# Antibody variants against a Microbacterium glutaredoxin domain-containing protein

Target sequence: MSVVTVWTKPGCGPCAAVKTALTAAKVPFVERDLSAPDAAEDLKRFQRRGLASTPITEYSVKAVPGLLPSEIGEVIDLWRSDHHVEQT

Starting antibody Fv, with heavy (H:) and light (L:) chains each numbered sequentially: VH: EVKLVESEGGLVQPGSSMKFSCTASGFTFSNKIMAWVRQVPGKGLEWVANIGLGGKFTDYLDSLKSRFIISRDNAKNILYLQMSSLKSEDTATYYCARVGLYMVLDYWGQGTTLTVSS VL: DIVMTQSQKFMSTSVGDRVSVTCKASQNVDDYLAWYQQKPGQSPKALIYSASKRLSGVPDRFTGSGSGTDFTLTINNVQSEDLAYFCQQLTYGAGTFGGGTKLEIK

Predicted starting complex, target first:
């Protein structure tokens, strides 16, 4: 919805690095277990997009795999763009 | 009010280069992802490129990324599109647009027309 | 590449009617689909995001539905200024627009 989701699995070493990057950027996030039974449909939708392994960092229409700073940066920019919107 | 104003268009020959600018006002420009979208007369829309808040992260339509460069000047509130090696199929109205919620383009400029013809 | 098909390029209608504009994706795009309106001589205007959610200020006469590959924009109480509607998928790449559906108001 309006929150970044970091999809993880038990024993995902790289997942900590993504969470550290988001914390340093002051971007709030929730963590979800992609191996959990209630995530079966999420696993399927990611597999259709070619996203086979954790970590997956998702916000809005963006879902990026792994630890590449450029891809994590795109998610951060999208989140910041949405949350910098002010209107009167 | 949010305003996006594209620079004047033009008629150029194939192989030429051209640069459009888009001056933004009415919002904090550096807080928004920006995009260029083009519309061929009587046809659909095509997402040309987008650029992140600091100008570091860009995406392009694959067929254009060797010839088109998007950039921004956050101090001047200007979005740019540098186009090189222009072809007749680049003939279109080009829109400067602001990326909003869910990557939807929530504000558009009036458009500026590029014609590439011999 | 993802192709977005709006099979009806033109649709005849009258002021006050209810019409449905369809959009089909060449592969599953989940619900990351937007709808845009373009009036004569104007730039496009966003109406719908996430397949069914209206942007702020968009009248409730516009209703989006569908997910996956098949999407519909339903327009109630068609107005004389309603002209063209475009869908856009946002799941893959830079996003891909449909070819548009133009209403012919009689």
């Amino acid at each position: 919805m309006s929150v970044v989701t970091v999809w993880t699995k038990p024993g995902c070493g790289p997942c900590a690095a993504v969470k550290t990057a988001l914390t340093a950027a002051k971007v709030p996030f929730v963590e979800r277990d992609l191996s959990a039974p209630d995530a079966a449909e999420d696993l399927k939708r990611f597999q259709r997009r070619g996203l086979a392994s954790t970590p997956i960092t998702e916000y809005s229409v963006k879902a990026v795999p792994g630890l590449l700073p450029s891809e994590i940066g795109e998610v951060i920019d999208l989140w910041r763009s949405d949350h910098h919107v002010e209107q009167t | 009010e949010v305003k996006l104003v594209e620079s004047e268009g033009g008629l150029v020959q194939p192989g030429s280069s051209m640069k459009f600018s888009c001056t933004a006002s009415g919002f904090t420009f550096s807080n928004k992802i920006m995009a260029w979208v083009r519309q061929v007369p009587g046809k659909g829309l095509e997402w040309v490129a987008n650029i992140g808040l600091g100008g570091k992260f860009t995406d392009y339509l694959d067929s254009l990324k060797s010839r088109f460069i998007i950039s921004r000047d956050n101090a001047k509130n200007i979005l740019y599109l540098q186009m090189s090696s222009l072809k007749s199929e680049d003939t279109a109205t080009y829109y400067c647009a602001r990326v909003g919620l869910y990557m939807v383009l929530d504000y558009w400029g009036q458009g500026t027309t590029l014609t590439v013809s011999s | 590449d993802i192709v977005m098909t709006q099979s009806q390029k033109f649709m005849s209608t009258s002021v006050g009617d209810r019409v449905s504009v369809t959009c089909k994706a060449s592969q599953n795009v989940d619900d990351y689909l937007a709808w845009y309106q373009q009036k004569p001589g104007q730039s496009p205007k966003a109406l719908i995001y996430s397949a069914s959610k209206r942007l702020s200020g968009v009248p409730d006469r516009f209703t989006g539905s569908g997910s996956g590959t098949d999407f519909t924009l339903t327009i109630n109480n068609v107005q004389s200024e309603d002209l063209a509607y475009f869908c856009q998928q946002l799941t893959y790449g830079a996003g891909t627009f449909g070819g548009g559906t133009k209403l012919e108001i009689k």

All structures and binding outcomes here are computer predictions, not measurements.

## Serine in place of H:Gly54, glutamate in place of L:Asp30

H:Gly54, in CDR-H2, has no steady target contact, while L:Asp30, in CDR-L1, forms a salt bridge with target Arg48. (Unprefixed residues belong to the target.)

The pair is predicted to impair binding, and the starting design remains the running best. The variant has no reliable pose. Glutamate keeps the charge and serine may restrict a flexible loop, but their effects cannot be separated.

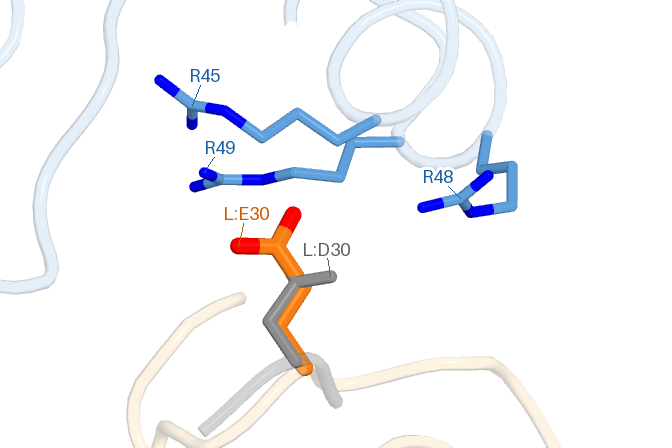
Glutamate in place of L:Asp30 near Arg45, Arg48 and Arg49, with old side chains gray, new ones orange and target residues blue. Throughout, dashed lines are the polar contacts of just the one model drawn; the text follows the consensus of the predictions, so the two can differ.

## Leucine in place of H:Tyr102, alanine in place of L:Tyr32, aspartate in place of L:Leu90

All three original residues rest against Val61. H:Tyr102, in CDR-H3, also touches Ser60 and hydrogen-bonds to the Met1 backbone, while L:Tyr32 bonds to the Ser60 backbone.

Predicted affinity falls sharply, and the model cannot place the antibody with confidence. Removing two rings and introducing a charge probably spoils the nonpolar surroundings of Val61.

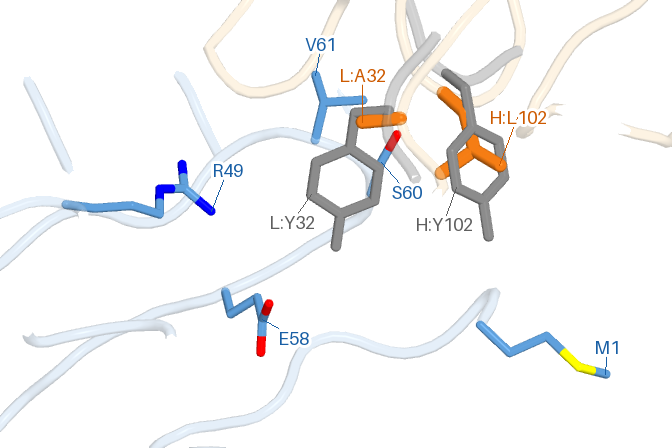
Leucine in place of H:Tyr102 and alanine in place of L:Tyr32, overlaid on the earlier pose near Met1, Ser60 and Val61.

## Glutamine in place of H:Asn31, alanine in place of H:Tyr102

H:Asn31, in CDR-H1, lies against His84. H:Tyr102 contacts Met1, Ser60 and Val61.

This variant is predicted to boost binding and becomes the running best. H:Gln31 keeps the His84 contact and bonds through its backbone to Ser81, while nearby H:Thr28 gains hydrogen bonds to His84 and Glu86. H:Ala102 only grazes the target, and L:Tyr32 loses its Ser60 bond. A better-seated CDR-H1 may outweigh those losses, though neither replacement is tested alone.

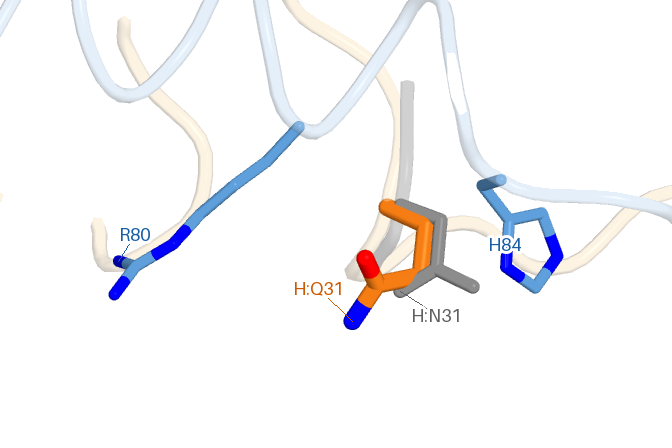
Glutamine in place of H:Asn31, with Arg80 and His84.

## Alanine in place of L:Asn28, glutamate in place of L:Asp30

In the running best, L:Asn28 brushes Arg48, and L:Asp30 forms salt bridges with Arg48 and Arg49.

The result is a predicted gain, and both replacements are carried forward. L:Ala28 makes no lasting contact, L:Glu30 pairs with Arg45 and Arg49, and L:Tyr32 recovers its Ser60 bond. The longer acid may suit this arginine-rich helix. It also appeared in the first variant, so that loss may reflect H:Ser54 or the different background.

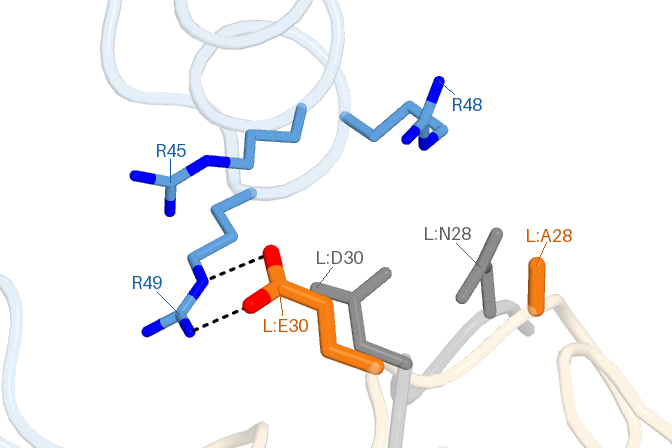
Glutamate in place of L:Asp30 and alanine in place of L:Asn28, with Arg45, Arg48 and Arg49.

## Isoleucine in place of H:Phe27, serine in place of H:Thr28, arginine in place of L:Tyr32

H:Phe27 scarcely reaches Glu86, H:Thr28 bonds to His84 and Glu86, and L:Tyr32 covers Ser60 and Val61.

The variant is inferior by the score. Both heavy-chain replacements preserve their contacts. L:Arg32 gains a salt bridge with Glu58 but sits near Arg45 and Arg49, and L:Glu30 loses its bridge to Arg49. Repulsion between like charges plausibly outweighs the new pairing.

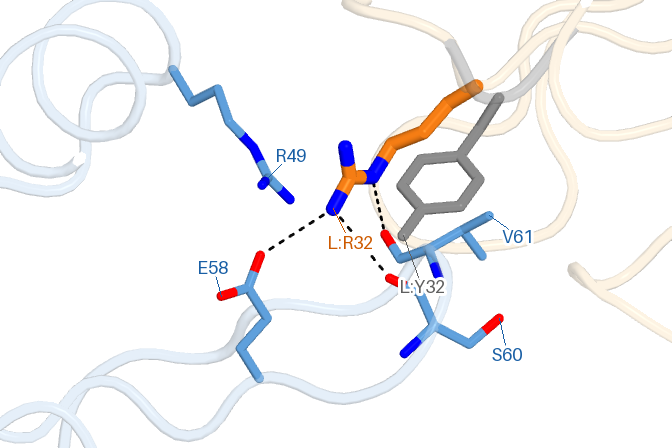
Arginine in place of L:Tyr32, with Arg49, Glu58, Ser60 and Val61.

## Tyrosine in place of H:Leu53, glutamine in place of H:Val99, glutamate in place of H:Gly100

H:Leu53, in CDR-H2, nestles against helix residues Asp77 and Arg80, and its backbone bonds to Asp77. In CDR-H3, H:Val99 and H:Gly100 skim Ser81 and Asp82, respectively.

A large predicted loss follows, with no dependable pose. All three side chains grow, which may crowd the helix, and the glutamate could repel Asp82.

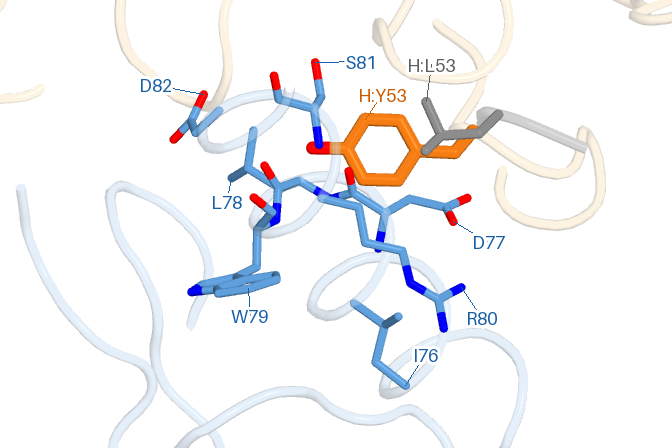
Tyrosine in place of H:Leu53, overlaid on the earlier pose near Asp77, Arg80 and Ser81.

## Arginine in place of H:Thr28, leucine in place of H:Lys32, glutamine in place of H:Phe57

H:Thr28 bonds to His84 and Glu86, H:Lys32 lightly touches Ser81, and H:Phe57, in CDR-H2, lies over Ser70 and Gly73.

These replacements are predicted to diminish binding greatly, and the pose is uncertain. Glycine leaves a flat patch on a helix, which a ring probably covers better than flexible, polar glutamine. Losing the threonine hydroxyl may also matter.

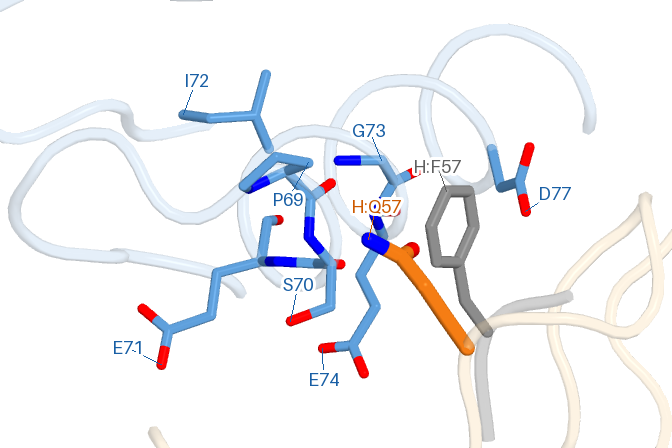
Glutamine in place of H:Phe57, overlaid on the earlier pose near Ser70, Gly73 and Asp77.

## Arginine in place of H:Leu53, threonine in place of L:Glu30

H:Leu53 sits against Asp77 and Arg80, while L:Glu30 pairs with Arg45 and Arg49.

Predicted affinity falls steeply, and no trustworthy pose emerges. Threonine cannot form salt bridges, and arginine would bring positive charge close to Arg80. Either could contribute.

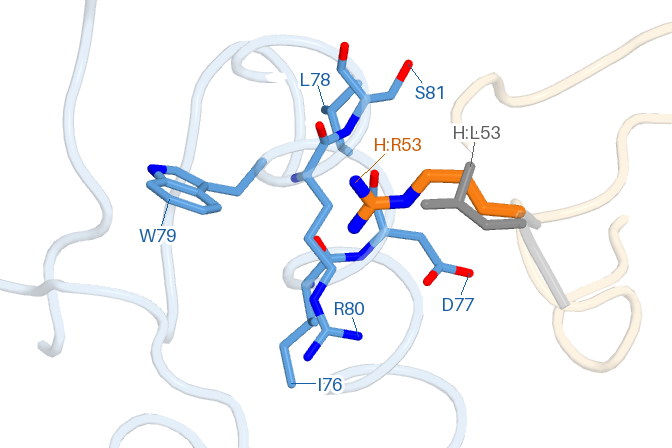
Arginine in place of H:Leu53, overlaid on the earlier pose near Asp77 and Arg80.

## Leucine in place of H:Phe57, proline in place of L:Tyr32

H:Phe57 covers Ser70 and Gly73. L:Tyr32 contacts Val61 and hydrogen-bonds to the Ser60 backbone.

By the score, this variant is far inferior. H:Leu57 reaches the same residues, but L:Pro32 keeps only Val61, and L:Glu30 trades Arg45 and Arg49 for Arg48. Proline may reshape CDR-L1, and leucine offers less flat surface than a ring.

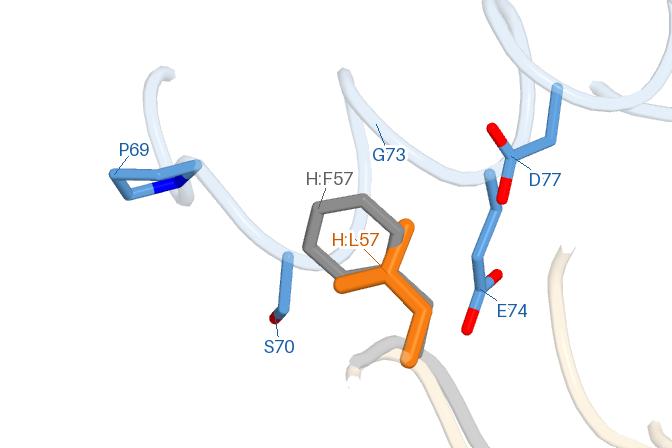
Leucine in place of H:Phe57, with Ser70 and Gly73.

## Leucine in place of H:Phe57, glutamine in place of L:Thr91

H:Phe57 again starts against Ser70 and Gly73, while L:Thr91, in CDR-L3, leans on Arg49.

The combination is predicted to impair binding severely and yields no convincing pose. Two large losses now share H:Leu57, suggesting that the ring matters, although the longer glutamine could also crowd Arg49.

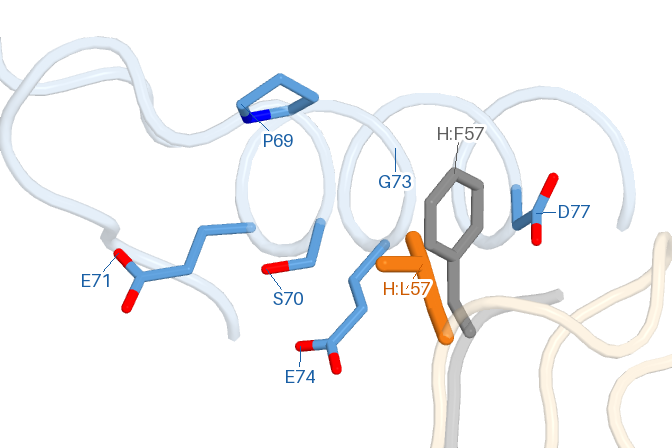
Leucine in place of H:Phe57, overlaid on the earlier pose near Ser70, Gly73 and Glu74.

## Tyrosine in place of H:Gln31, threonine in place of H:Ala102, serine in place of L:Thr91

H:Gln31 contacts Ser81 and His84, H:Ala102 grazes Ser60 and Val61, and L:Thr91 touches Arg49.

The predicted loss is large. Each new residue keeps its predecessor's partners, with L:Ser91 now bonding to Arg49 through its backbone. However, H:Thr28 loses His84 and its own backbone bond to Glu86. The bulky tyrosine may unsettle this end of CDR-H1.

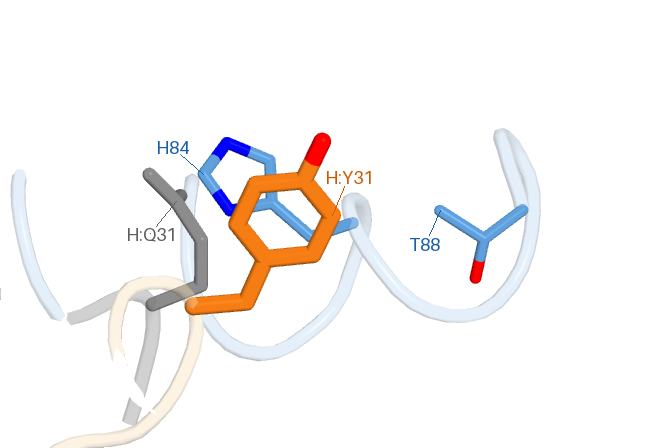
Tyrosine in place of H:Gln31, with His84 and Thr88.

## Arginine in place of H:Leu53, histidine in place of H:Asp59, arginine in place of L:Tyr92

H:Leu53 contacts Asp77 and Arg80, H:Asp59 lies near the like-charged Glu74, and L:Tyr92 rests on Arg49.

Predicted affinity falls. H:Arg53 forms a salt bridge with Asp77, H:His59 bonds to Glu74, and L:Arg92 bonds to the backbones of Arg48 and Arg49. Yet the new arginines sit beside Arg80 and Arg49, respectively, and H:Thr28 loses His84. These costs apparently exceed the benefit of added bonds.

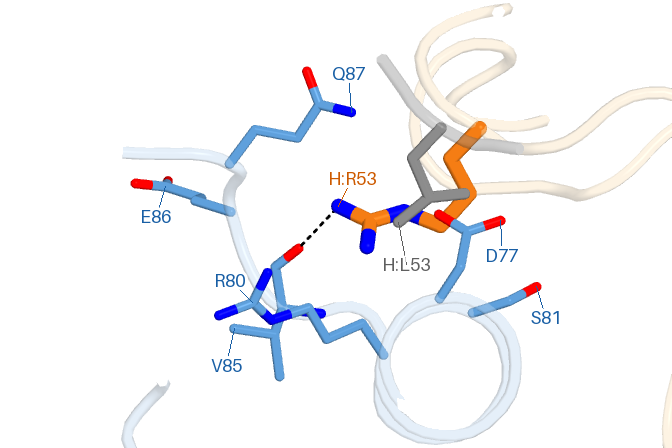
Arginine in place of H:Leu53, with Asp77, Arg80, Ser81 and Val85.

## Asparagine in place of H:Leu53, glutamate in place of H:Val99, isoleucine in place of L:Leu90

H:Leu53 lies on Asp77 and Arg80. H:Val99 and L:Leu90 make only glancing contact, with Ser81 and Val61 respectively.

The variant is predicted to diminish binding markedly, and its placement is unresolved. Asparagine gives up leucine's nonpolar surface, while glutamate may bury a charge near the helix.

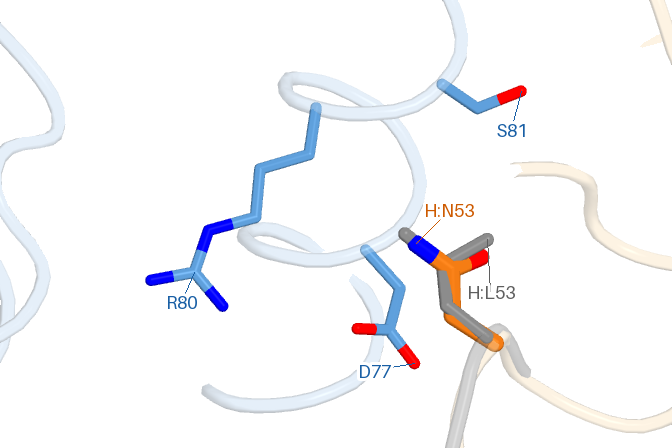
Asparagine in place of H:Leu53, overlaid on the earlier pose near Asp77, Arg80 and Ser81.

## Asparagine in place of H:Gln31, tyrosine in place of H:Phe57

H:Gln31 touches His84 and bonds to Ser81, while H:Phe57 covers Ser70 and Gly73.

The outcome is a predicted loss. H:Tyr57 preserves the ring's contacts and H:Asn31 keeps the Ser81 bond, but both H:Asn31 and H:Thr28 lose His84. This suggests that glutamine's length helps seat the loop, though the added tyrosine hydroxyl may share responsibility.

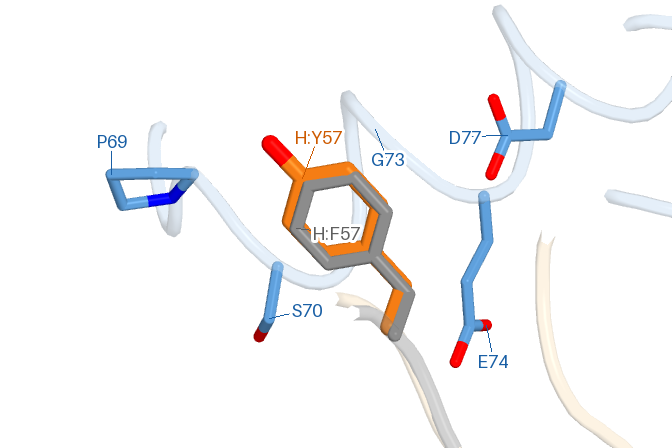
Tyrosine in place of H:Phe57, with Ser70, Gly73 and Asp77.

## Asparagine in place of L:Ala28, phenylalanine in place of L:Tyr32, serine in place of L:Thr91

L:Ala28 has no stable partner, L:Tyr32 covers Ser60 and Val61 with a bond to the Ser60 backbone, and L:Thr91 touches Arg49.

This set is predicted to improve binding and becomes the running best. L:Phe32 keeps the packing without the bond, L:Asn28 brushes Arg48, and L:Ser91 has no steady contact. L:Glu30 loses its Arg45 bridge, while H:Phe57 gains Asp77 and H:Leu101 gains Asp82. The ring at L:32 seems more important than its hydroxyl, but the contacts do not clearly explain the gain.

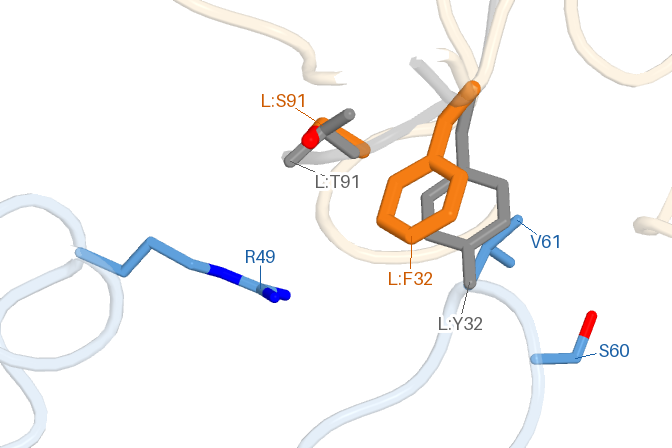
Phenylalanine in place of L:Tyr32 and serine in place of L:Thr91, with Arg49, Ser60 and Val61.

## Histidine in place of H:Leu53, aspartate in place of L:Glu30

H:Leu53 now packs against Asp77, keeping its backbone bond, and L:Glu30 only grazes Arg45 and Arg49.

Predicted affinity falls a long way, leaving no credible pose. A rigid, polar ring may fit the helix less well than leucine, and the shorter acid may also contribute.

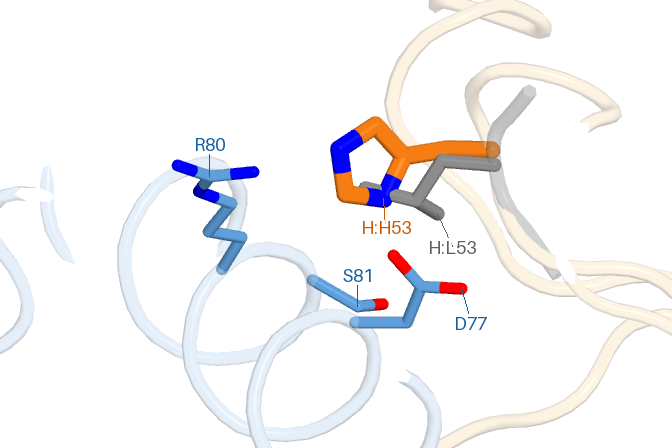
Histidine in place of H:Leu53, with Asp77, Arg80 and Ser81.

## The overall best design and what the predictions favor

The best design differs from the start by H:Gln31, H:Ala102, L:Glu30, L:Phe32 and L:Ser91. It is far superior by the score, and its modelled interface is confident.

Its sequence: VH: EVKLVESEGGLVQPGSSMKFSCTASGFTFSQKIMAWVRQVPGKGLEWVANIGLGGKFTDYLDSLKSRFIISRDNAKNILYLQMSSLKSEDTATYYCARVGLAMVLDYWGQGTTLTVSS VL: DIVMTQSQKFMSTSVGDRVSVTCKASQNVEDFLAWYQQKPGQSPKALIYSASKRLSGVPDRFTGSGSGTDFTLTINNVQSEDLAYFCQQLSYGAGTFGGGTKLEIK

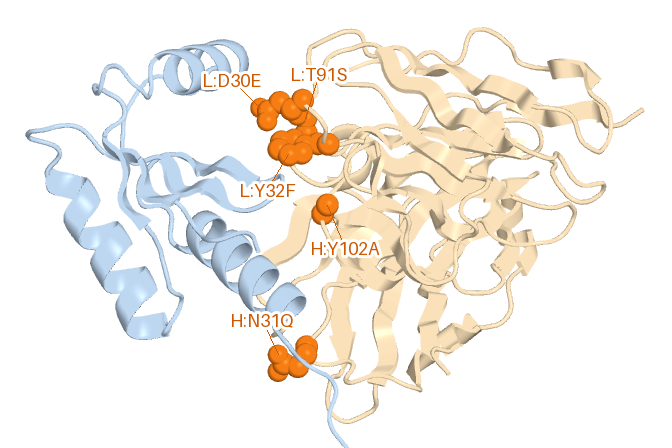
The final complex, with the target pale blue, the antibody pale orange and the changed side chains as orange spheres.

The predictions favor nonpolar cover along the helix from Ser70 to Asp82: phenylalanine at H:57 over Gly73, leucine at H:53 against Asp77, H:Ile33 and H:Met103 on Leu78, and H:Leu101 on Asp82. Every variant altering H:53 or H:57 brings a predicted loss, though always alongside other replacements.

At His84 and Glu86, they favor a small hydroxyl-bearing residue at H:28, with glutamine at H:31. Ser60 and Val61 appear to suit an aromatic ring at L:32, while H:102 can be small. Near Arg45 and Arg49, the best design keeps tyrosine at L:92 and glutamate at L:30, although the salt bridges shift and fade between models.

The predictions argue against arginine beside the target's own arginines, acids at H:99 or H:100, and stripping the nonpolar cover from Val61. Extra hydrogen bonds do not reliably make up for those costs.